Mutating an antibody Fv against a TfoX/Sxy family protein

The target is a TfoX/Sxy family protein from Gammaproteobacteria: MKLRDMKGLGPKTEQQLMAIGIQSPEDLKRIGAVPVFLQLQRTRGTAVSLNFLYALVGAIENKSWQEIAKTEKSRLIQELEGYKEFANHNQDGDSHFTW

The starting Fv, with VH and VL each numbered sequentially, is: VH: QVQLVQSGAEVKKPGASVKVSCKASGYDFTSRSITWVRQAPGQGLEWMGWITSEYDFTNYAQRLQGRVTMTTDTSTSTAYMELRSLRSDDTAVYYCARKRFYFGGRFTVGLDPWGQGTLVTVSS VL: DIQMTQSPSSLSASVGDRVTITCRASQSSKYGLNWYQQKPGKAPKLLISATSILQSGVPSRFSGSGSGTDFTLTISSLQPDDFATYYCQQSDDITWTFGQGTKLEIK

Modelled complex:
Amino acid sequence: MKLRDMKGLGPKTEQQLMAIGIQSPEDLKRIGAVPVFLQLQRTRGTAVSLNFLYALVGAIENKSWQEIAKTEKSRLIQELEGYKEFANHNQDGDSHFTW
Amino acid sequence: QVQLVQSGAEVKKPGASVKVSCKASGYDFTSRSITWVRQAPGQGLEWMGWITSEYDFTNYAQRLQGRVTMTTDTSTSTAYMELRSLRSDDTAVYYCARKRFYFGGRFTVGLDPWGQGTLVTVSS
Amino acid sequence: DIQMTQSPSSLSASVGDRVTITCRASQSSKYGLNWYQQKPGKAPKLLISATSILQSGVPSRFSGSGSGTDFTLTISSLQPDDFATYYCQQSDDITWTFGQGTKLEIK
Repeated sequence: MKLRDMKGLGPKTEQQLMAIGIQSPEDLKRIGAVPVFLQLQRTRGTAVSLNFLYALVGAIENKSWQEIAKTEKSRLIQELEGYKEFANHNQDGDSHFTW
Repeated sequence: QVQLVQSGAEVKKPGASVKVSCKASGYDFTSRSITWVRQAPGQGLEWMGWITSEYDFTNYAQRLQGRVTMTTDTSTSTAYMELRSLRSDDTAVYYCARKRFYFGGRFTVGLDPWGQGTLVTVSS
Repeated sequence: DIQMTQSPSSLSASVGDRVTITCRASQSSKYGLNWYQQKPGKAPKLLISATSILQSGVPSRFSGSGSGTDFTLTISSLQPDDFATYYCQQSDDITWTFGQGTKLEIK
């Protein structure tokens, strides 16, 4: 099974994920949607919308991004806040996640 | 040092609105949410909701939905809580607080620091 | 919402006593509980996060324990500075609730 075959993902999203080192559905599930989303934001240099985060979560949970946005938005925003705080407390000079 | 400094006490009549400010210093205001909690005289703590500026997102307690608006001004590092259609049972000390995360295995969330509190008195 | 029931609602104790305050959640706690101390006219102060993690500057006589639905705050040898009201708090992803509080008074 390829990343593009996951619910709500396609060839373009697969290419973006592979560019940051996410090679398989197993990699995405192991690392988690929020750290992967934050790495995409950091490396792309452009705004990556919350809809993309919802799509990553939906791919992992086999749900539409619209369902994720409706039911999980508050939790995901709090997770984003926590991961950013964790990254800021990493004083070794690395400002992004490594796999 | 992280500090949250709130606006002064207010006296309001029923039906009016109040807007309490909370000025943050000592950290990156845009990266963290501000949580609002109130305490009626002699009573316990009641969570009201939280706001983050980064995602333009609010999460309100259900019983306050429709009467509360939380906003931020990132240029002044200030959060605001407005409560409309005031009633006498809205008389309370209103606190702002910042979330604090613990990173052992999963994120745990508490509130630290707190603002000094703002007394809002609603009386006829 | 998860309801938090603290016990007792008030407690009289002497300096040097061992004090235990309990908090029961209506559902099993996934993230553990936080404990706060509040003195009259002051904002609450976070003492313990994640059930048992002492916050910086909090004296070692404070400890927390528990799992599932039952949690405790213990003060091993009560000091004059410890007379206050104590609150437990659960923090899931969506809504937060506090216990009703336990007022600890000097005997």

Every structure and outcome here is a computed prediction, and none is a laboratory measurement.

Q: In the first step, are VH F57->H and VL W96->Y worth making? VH F57 rests against target K73, S74 and I77, while VL W96 only grazes target Q78.

A: Probably, yes. A gain in binding is predicted, and this design becomes the running best. VH H57 keeps the packing and adds a hydrogen bond to target S74. VL Y96 packs against and hydrogen-bonds to target Q78, and VL I94 reaches target R75. Both new rings carry a polar group, which likely suits these polar neighbours.

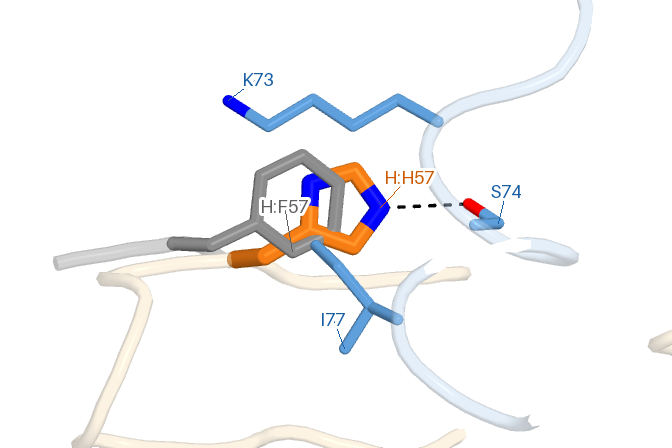
VH F57->H beside target K73, S74 and I77, with the old side chain gray, the new one orange and the target blue. Each close-up shows one of several predicted models, with close polar atoms joined by dashes; the text counts only contacts that most of the models share.

Q: Do VH T52->S, VH F101->Y and VL Y31->N make the binder less effective? VH T52 brushes target I77 and E81, VH F101 lies against target Q78, E81, G82 and E85, and VL Y31 has no lasting contact.

A: No, more effective by prediction, so all three are carried forward. VH Y101 retains the packing and gains a hydrogen bond to target E81 and a backbone one to E85. Contacts at the other two positions are unchanged. The added hydroxyl is a plausible cause, though this step does not isolate it.

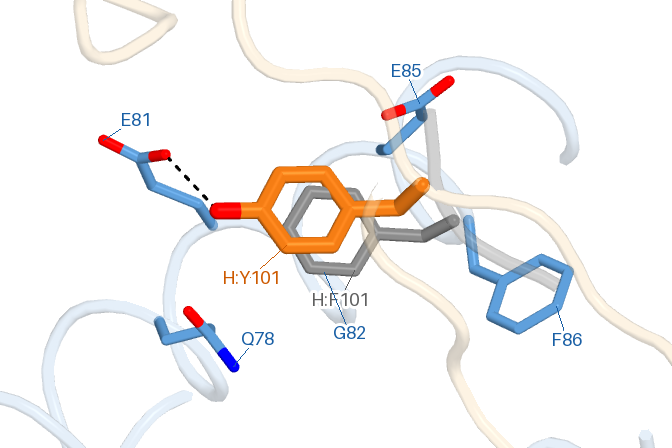
VH F101->Y with target Q78, E81, G82, E85 and F86.

Q: Would VH H57->D and VH F103->S disrupt binding? VH H57 packs on target K73, S74 and I77 and hydrogen-bonds to S74, and VH F103 leans on target F86.

A: Yes, weaker binding is predicted. VH D57 keeps the hydrogen bond but stops packing on target S74, and VH S103 only skims target F86 and H96. VH N59 and VL Y96 also lose packing. Two small polar side chains probably cover less of the target than the rings did.

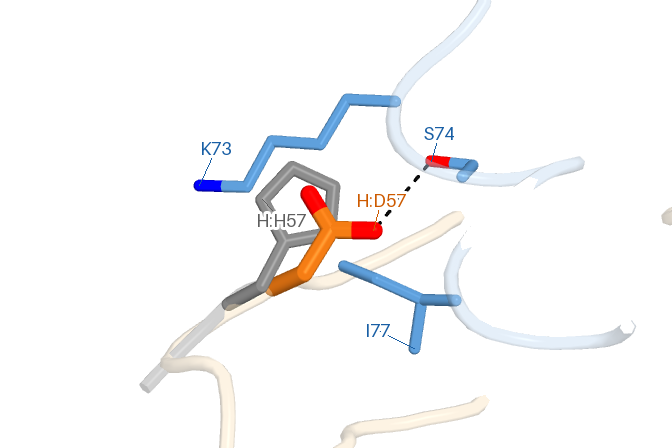
VH H57->D with target K73, S74 and I77.

Q: Is it worth trying VH S31->D with VH Y101->Q? VH S31 grazes target E81, while VH Y101 spans target Q78, E81, G82 and E85, hydrogen-bonding to E81 and E85.

A: Not for binding; little change is expected, and the running best stays. VH D31 makes no stable contact. VH Q101 keeps both hydrogen bonds and adds one to the backbone of target Q78, but stops packing on E85. Gains and losses nearby may offset each other. An amide seems able to stand in for the ring and hydroxyl.

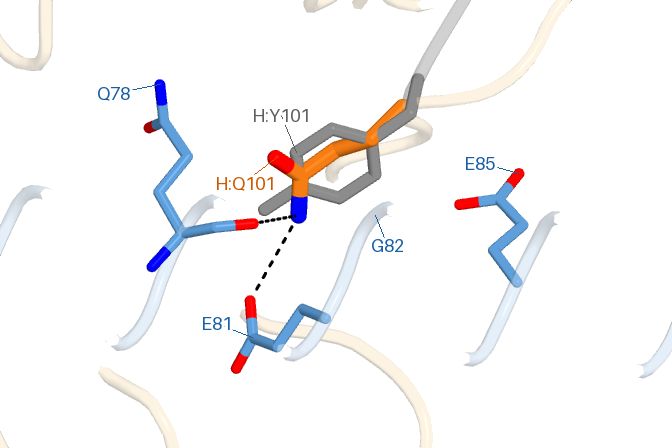
VH Y101->Q with target Q78, E81, G82 and E85.

Q: Do VH Y55->I and VL Y96->L leave the binder less effective? VH Y55 sits against target L50, I77 and L80 and hydrogen-bonds to K84. VL Y96 packs on and hydrogen-bonds to target Q78.

A: Yes, much less effective in the model. VH I55 holds on to target L50 and I77 but loses L80 and K84, and VL L96 drops out of contact. These shorter side chains presumably lack both the reach and the hydroxyl of tyrosine.

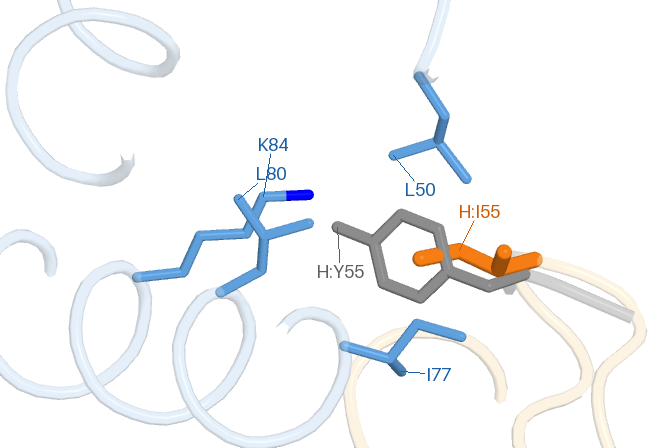
VH Y55->I with target L50, I77, L80 and K84.

Q: Would VH K99->H and VH F103->V disrupt binding? VH K99 hydrogen-bonds to target Q78, and VH F103 packs only on target F86.

A: No, they are predicted to enhance it, and both join the running best. VH H99 preserves the hydrogen bond, while VH V103 nestles against target G82, Y83 and F86. VH W50 gains packing on target Q78 and VH F107 on E79, though VH N59 and V109 lose theirs. A compact side chain may settle closer to the helix, where glycine leaves room, but either mutation could be responsible.

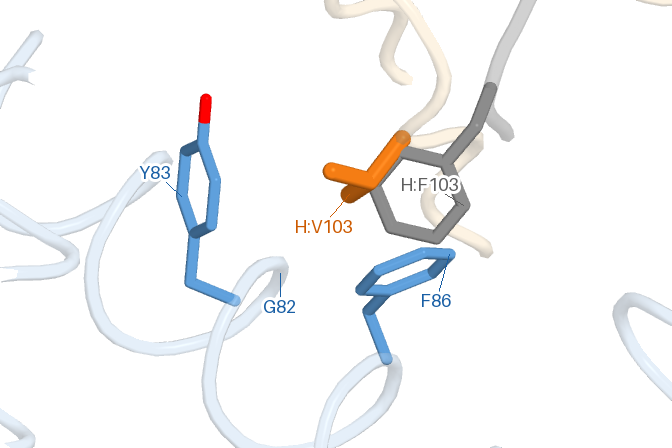
VH F103->V with target G82, Y83 and F86, the old binder laid onto the new pose.

Q: Are VH S33->L, VH E54->A and VH Y55->D worth making? VH S33 hydrogen-bonds to target Q78 and E81, and VH E54 forms a salt bridge with target K84. VH Y55 covers target L50, I77 and L80 and also bonds to K84.

A: Probably not; binding is predicted to fall sharply. The model cannot place this variant with confidence, so its contacts are unknown. Removing several polar partners while putting a charge beside a hydrophobic patch could explain the fall.

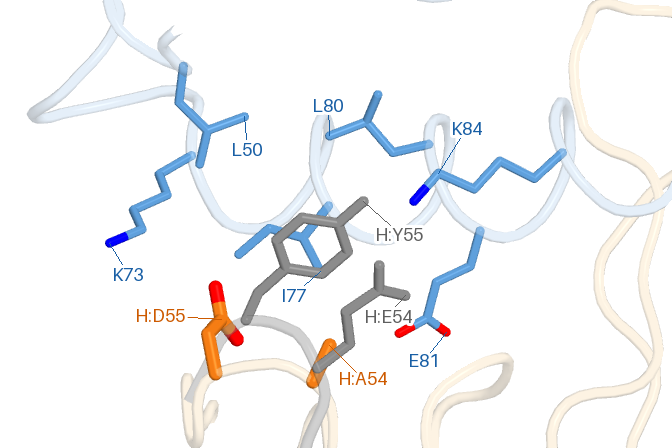
VH Y55->D and VH E54->A laid onto the earlier design's pose, with target L50, K73, I77, L80, E81 and K84.

Q: Do VH V103->F, VH F107->L and VH G110->L reduce the binder's effectiveness? VH V103 packs on target G82, Y83 and F86, and VH F107 on target Q78, E79 and G82. VH G110 has no regular contact.

A: No; it is predicted to be about equally effective, and the running best is unchanged. VH F103 gives up target G82, VH L107 gives up target Q78, and VH L110 stays out of contact. This stretch appears to accept different hydrophobic shapes, so valine at VH 103 need not explain the earlier gain.

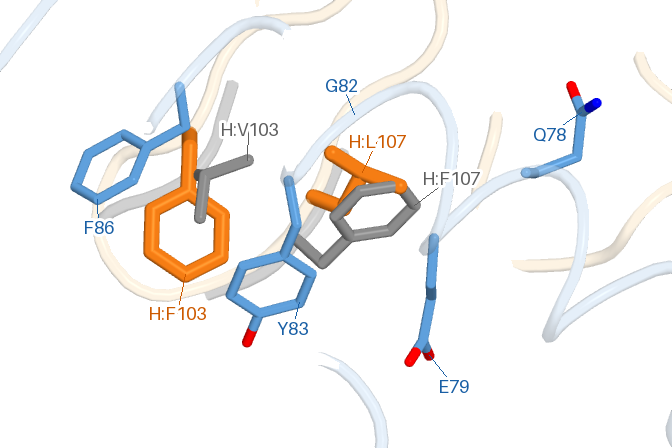
VH F107->L and VH V103->F with target Q78, E79, G82, Y83 and F86.

Q: Would VH H57->S, VH Y101->F and VL Y96->L disrupt binding? Each old ring both packs and hydrogen-bonds, with bonds from VH H57 to target S74, VH Y101 to target E81 and VL Y96 to target Q78.

A: Yes, severe disruption is predicted. VH S57 merely brushes target K73 and I77, and VL L96 loses contact. VH F101 still packs and picks up target E85, including a backbone hydrogen bond, but cannot bond to E81. Losing three side-chain hydrogen bonds along with some packing is the likely cost.

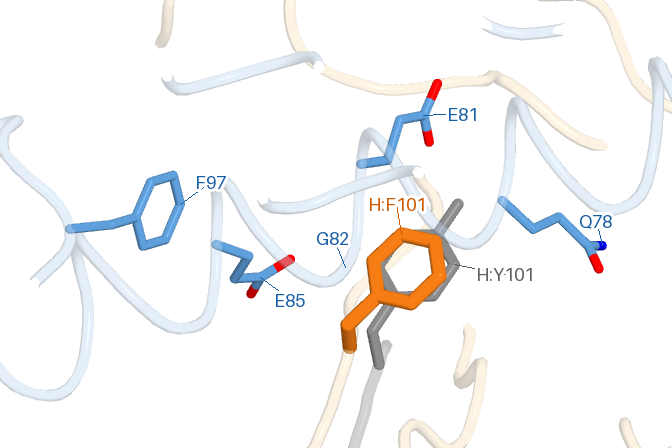
VH Y101->F with target Q78, E81, G82, E85 and F97.

Q: What about VH S31->T, VH H57->D and VH Y101->F: are they worth it? VH S31 grazes target E81. VH H57 lies on target K73, S74 and I77, bonding to S74, and VH Y101 lies on target Q78, E81 and G82, bonding to E81.

A: Probably not; a large fall in binding is predicted. VH T31 behaves like the serine, VH D57 keeps its bond with less packing, and VH F101 packs without bonding to target E81. VH W50 and F107 each shed a contact. Since glutamine is tolerated at VH 101, a hydrogen-bond donor may matter more than a ring, although both phenylalanine variants also change VH H57.

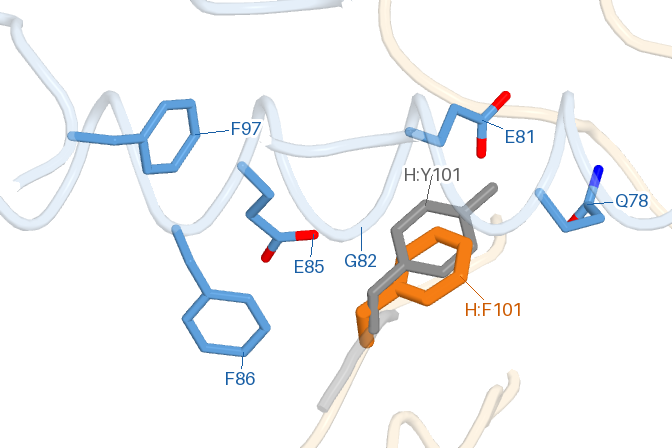
VH Y101->F with target Q78, E81, G82, E85, F86 and F97.

Q: Do VH S33->R, VH W50->Y and VH S52->A render the binder less effective? VH S33 hydrogen-bonds to target Q78 and E81, VH W50 covers target S74, I77 and Q78, and VH S52 now hydrogen-bonds to target E81.

A: Yes, far less effective, the model predicts. VH R33 packs on target Q78 and E81 and forms a salt bridge with E81, but VH Y50 and A52 make only glancing contact. The binder shifts, and VL I94 leaves target R75. Arginine may be too bulky here, and its salt bridge does not rescue the combination.

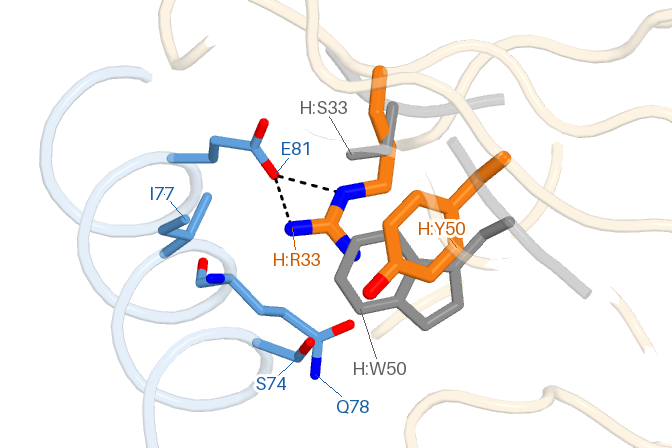
VH S33->R and VH W50->Y with target S74, I77, Q78 and E81.

Q: Would VH H57->V and VH V103->K disrupt binding? VH H57 meets target K73, S74 and I77, with a hydrogen bond to S74, and VH V103 meets target G82, Y83 and F86.

A: Yes, binding is predicted to suffer. VH V57 loses target S74 altogether, VH K103 only brushes target F86, and VH Y101 stops packing on target Q78. Valine's side chain cannot hydrogen-bond, and a charged lysine probably suits the aromatic patch poorly.

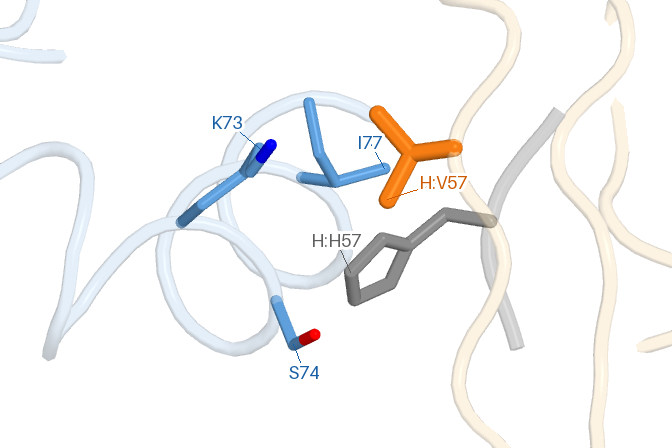
VH H57->V with target K73, S74 and I77.

Q: Is a step with VH R32->K and VH W50->N worthwhile? VH R32 packs on target E85 and forms a salt bridge with it, while VH W50 rests on target S74, I77 and Q78.

A: Probably not; binding is expected to drop. VH K32 keeps the packing but not the salt bridge, and VH N50 has no lasting contact. VH N59 and V109 gain contacts, while VL I94 loses target R75. Arginine's longer, forked tip may reach the glutamate more easily than lysine's does.

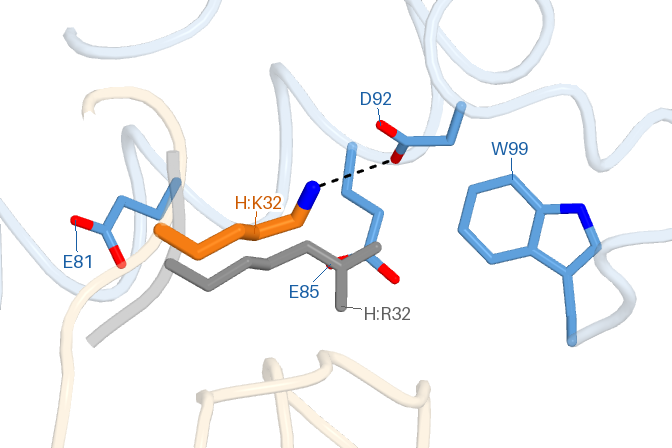
VH R32->K with target E81, E85, D92 and W99.

Q: Do VH S52->G and VH H57->N make the binder less effective? VH S52 hydrogen-bonds to target E81. VH H57 bonds to target S74 and packs on K73, S74 and I77.

A: Yes, predicted binding is weaker. VH G52 loses its bond, and VH N57 keeps its own but packs only on target I77. VH W50 slips off target I77, and new hydrogen bonds from VH N59 and Y101 do not make up the difference. As with aspartate, VH 57 seems to need the ring as well as the bond.

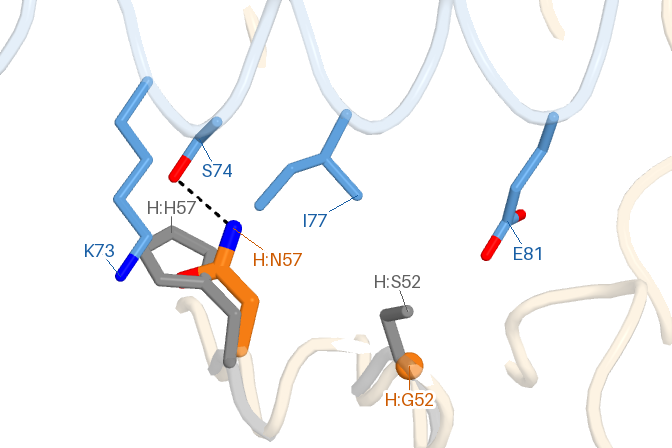
VH H57->N and VH S52->G with target K73, S74, I77 and E81.

Q: Would VH R32->Q, VH F107->N and VL Y96->G disrupt binding? VH R32 has the salt bridge to target E85, VH F107 covers target Q78, E79 and G82, and VL Y96 packs on and bonds to target Q78.

A: Yes, the model predicts a loss. VH Q32 only skims target E81 and E85, and the other two new residues fall out of contact. The binder moves, taking VH V103 off target F86 and VL I94 off target R75. The missing charge and the two missing rings could each contribute.

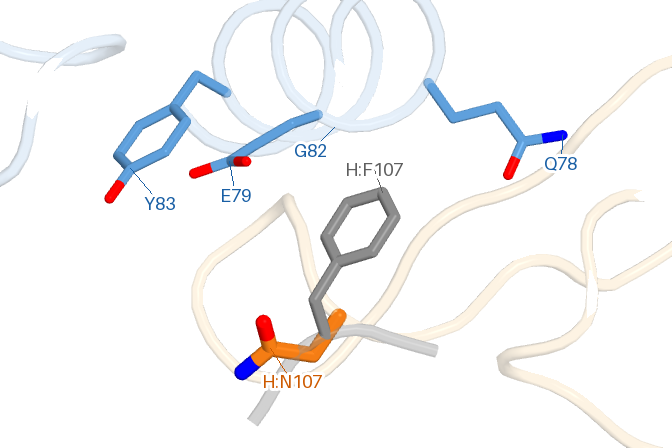
VH F107->N with target Q78, E79, G82 and Y83.

Q: Are VH Y55->V and VH V103->F worth it? VH Y55 packs on target L50, I77 and L80 and bonds to K84, while VH V103 contacts target G82, Y83 and F86.

A: Probably not; a steep fall in binding is predicted. VH V55, like the earlier isoleucine, misses target L80 and K84, and VH F103 retains only target F86. Phenylalanine at VH 103 is tolerated in another combination, so the lost tyrosine is the likelier cause.

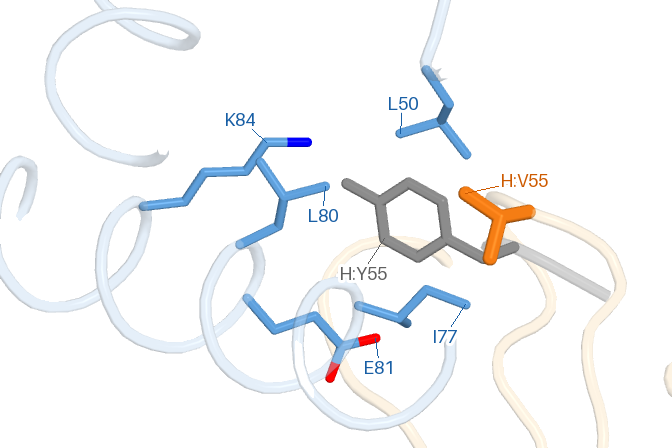
VH Y55->V with target L50, I77, L80, E81 and K84.

Q: Do VH W50->S and VH R100->V render the binder less effective? VH W50 packs on target S74, I77 and Q78, and VH R100 makes no consistent contact.

A: No; about equal binding is expected, and the running best stands. VH S50 loses contact, and VH V100 grazes target D94. The pose shifts: VH V109 gains packing on target Q78, while VH Y101 loses its packing there and VL Y96 its hydrogen bond. The contacts do not explain why this costs so little, but the result suggests that VH W50 is not essential.

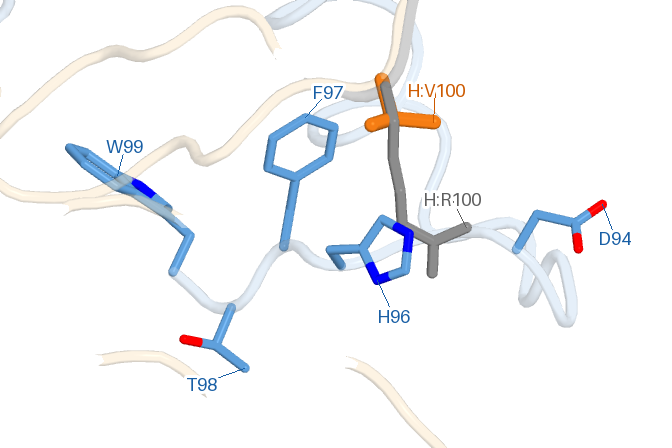
VH R100->V with target D94, H96, F97, T98 and W99.

The best design overall comes from the sixth step and is predicted to bind far better than the start, with a confidently modelled interface. It carries VH T52->S, F57->H, K99->H, F101->Y and F103->V, plus VL Y31->N and W96->Y.

Its sequence is: VH: QVQLVQSGAEVKKPGASVKVSCKASGYDFTSRSITWVRQAPGQGLEWMGWISSEYDHTNYAQRLQGRVTMTTDTSTSTAYMELRSLRSDDTAVYYCARHRYYVGGRFTVGLDPWGQGTLVTVSS VL: DIQMTQSPSSLSASVGDRVTITCRASQSSKNGLNWYQQKPGKAPKLLISATSILQSGVPSRFSGSGSGTDFTLTISSLQPDDFATYYCQQSDDITYTFGQGTKLEIK

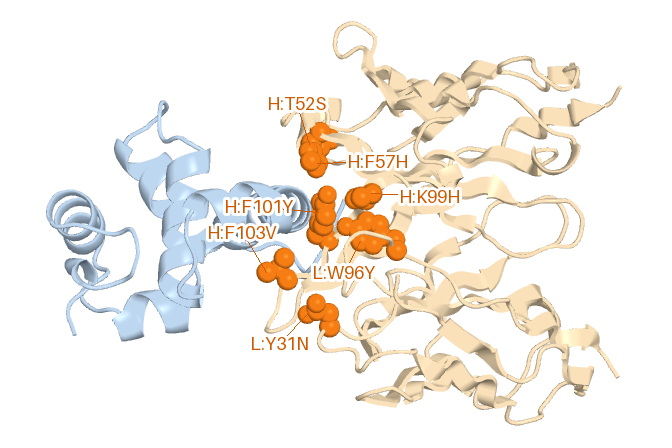
The whole final complex, with the target pale blue, the binder pale orange and side chains that differ from the start as orange spheres.

The predictions favor a binder that follows the target helix from K73 to F86 with side chains that both pack and hydrogen-bond, though no step tests a mutation alone. Tyrosine at VH 55 covers target L50, I77 and L80 and reaches K84, which also pairs with VH E54. Histidine at VH 57 suits target K73, S74 and I77. Target Q78 and E81 are best met by polar partners: serines at VH 33 and 52, histidine at VH 99, tyrosine or glutamine at VH 101, and tyrosine at VL 96. Target E85 favors arginine at VH 32, and the surface around target G82, Y83 and F86 favors hydrophobic residues at VH 103 and 107, with some freedom of shape.

The predictions argue against shrinking the rings at VH 55, VH 57 and VL 96, putting bulk at VH 33, removing the hydrogen-bond donor at VH 52 or 101, replacing VH R32, and placing polar or charged side chains at VH 103 or 107.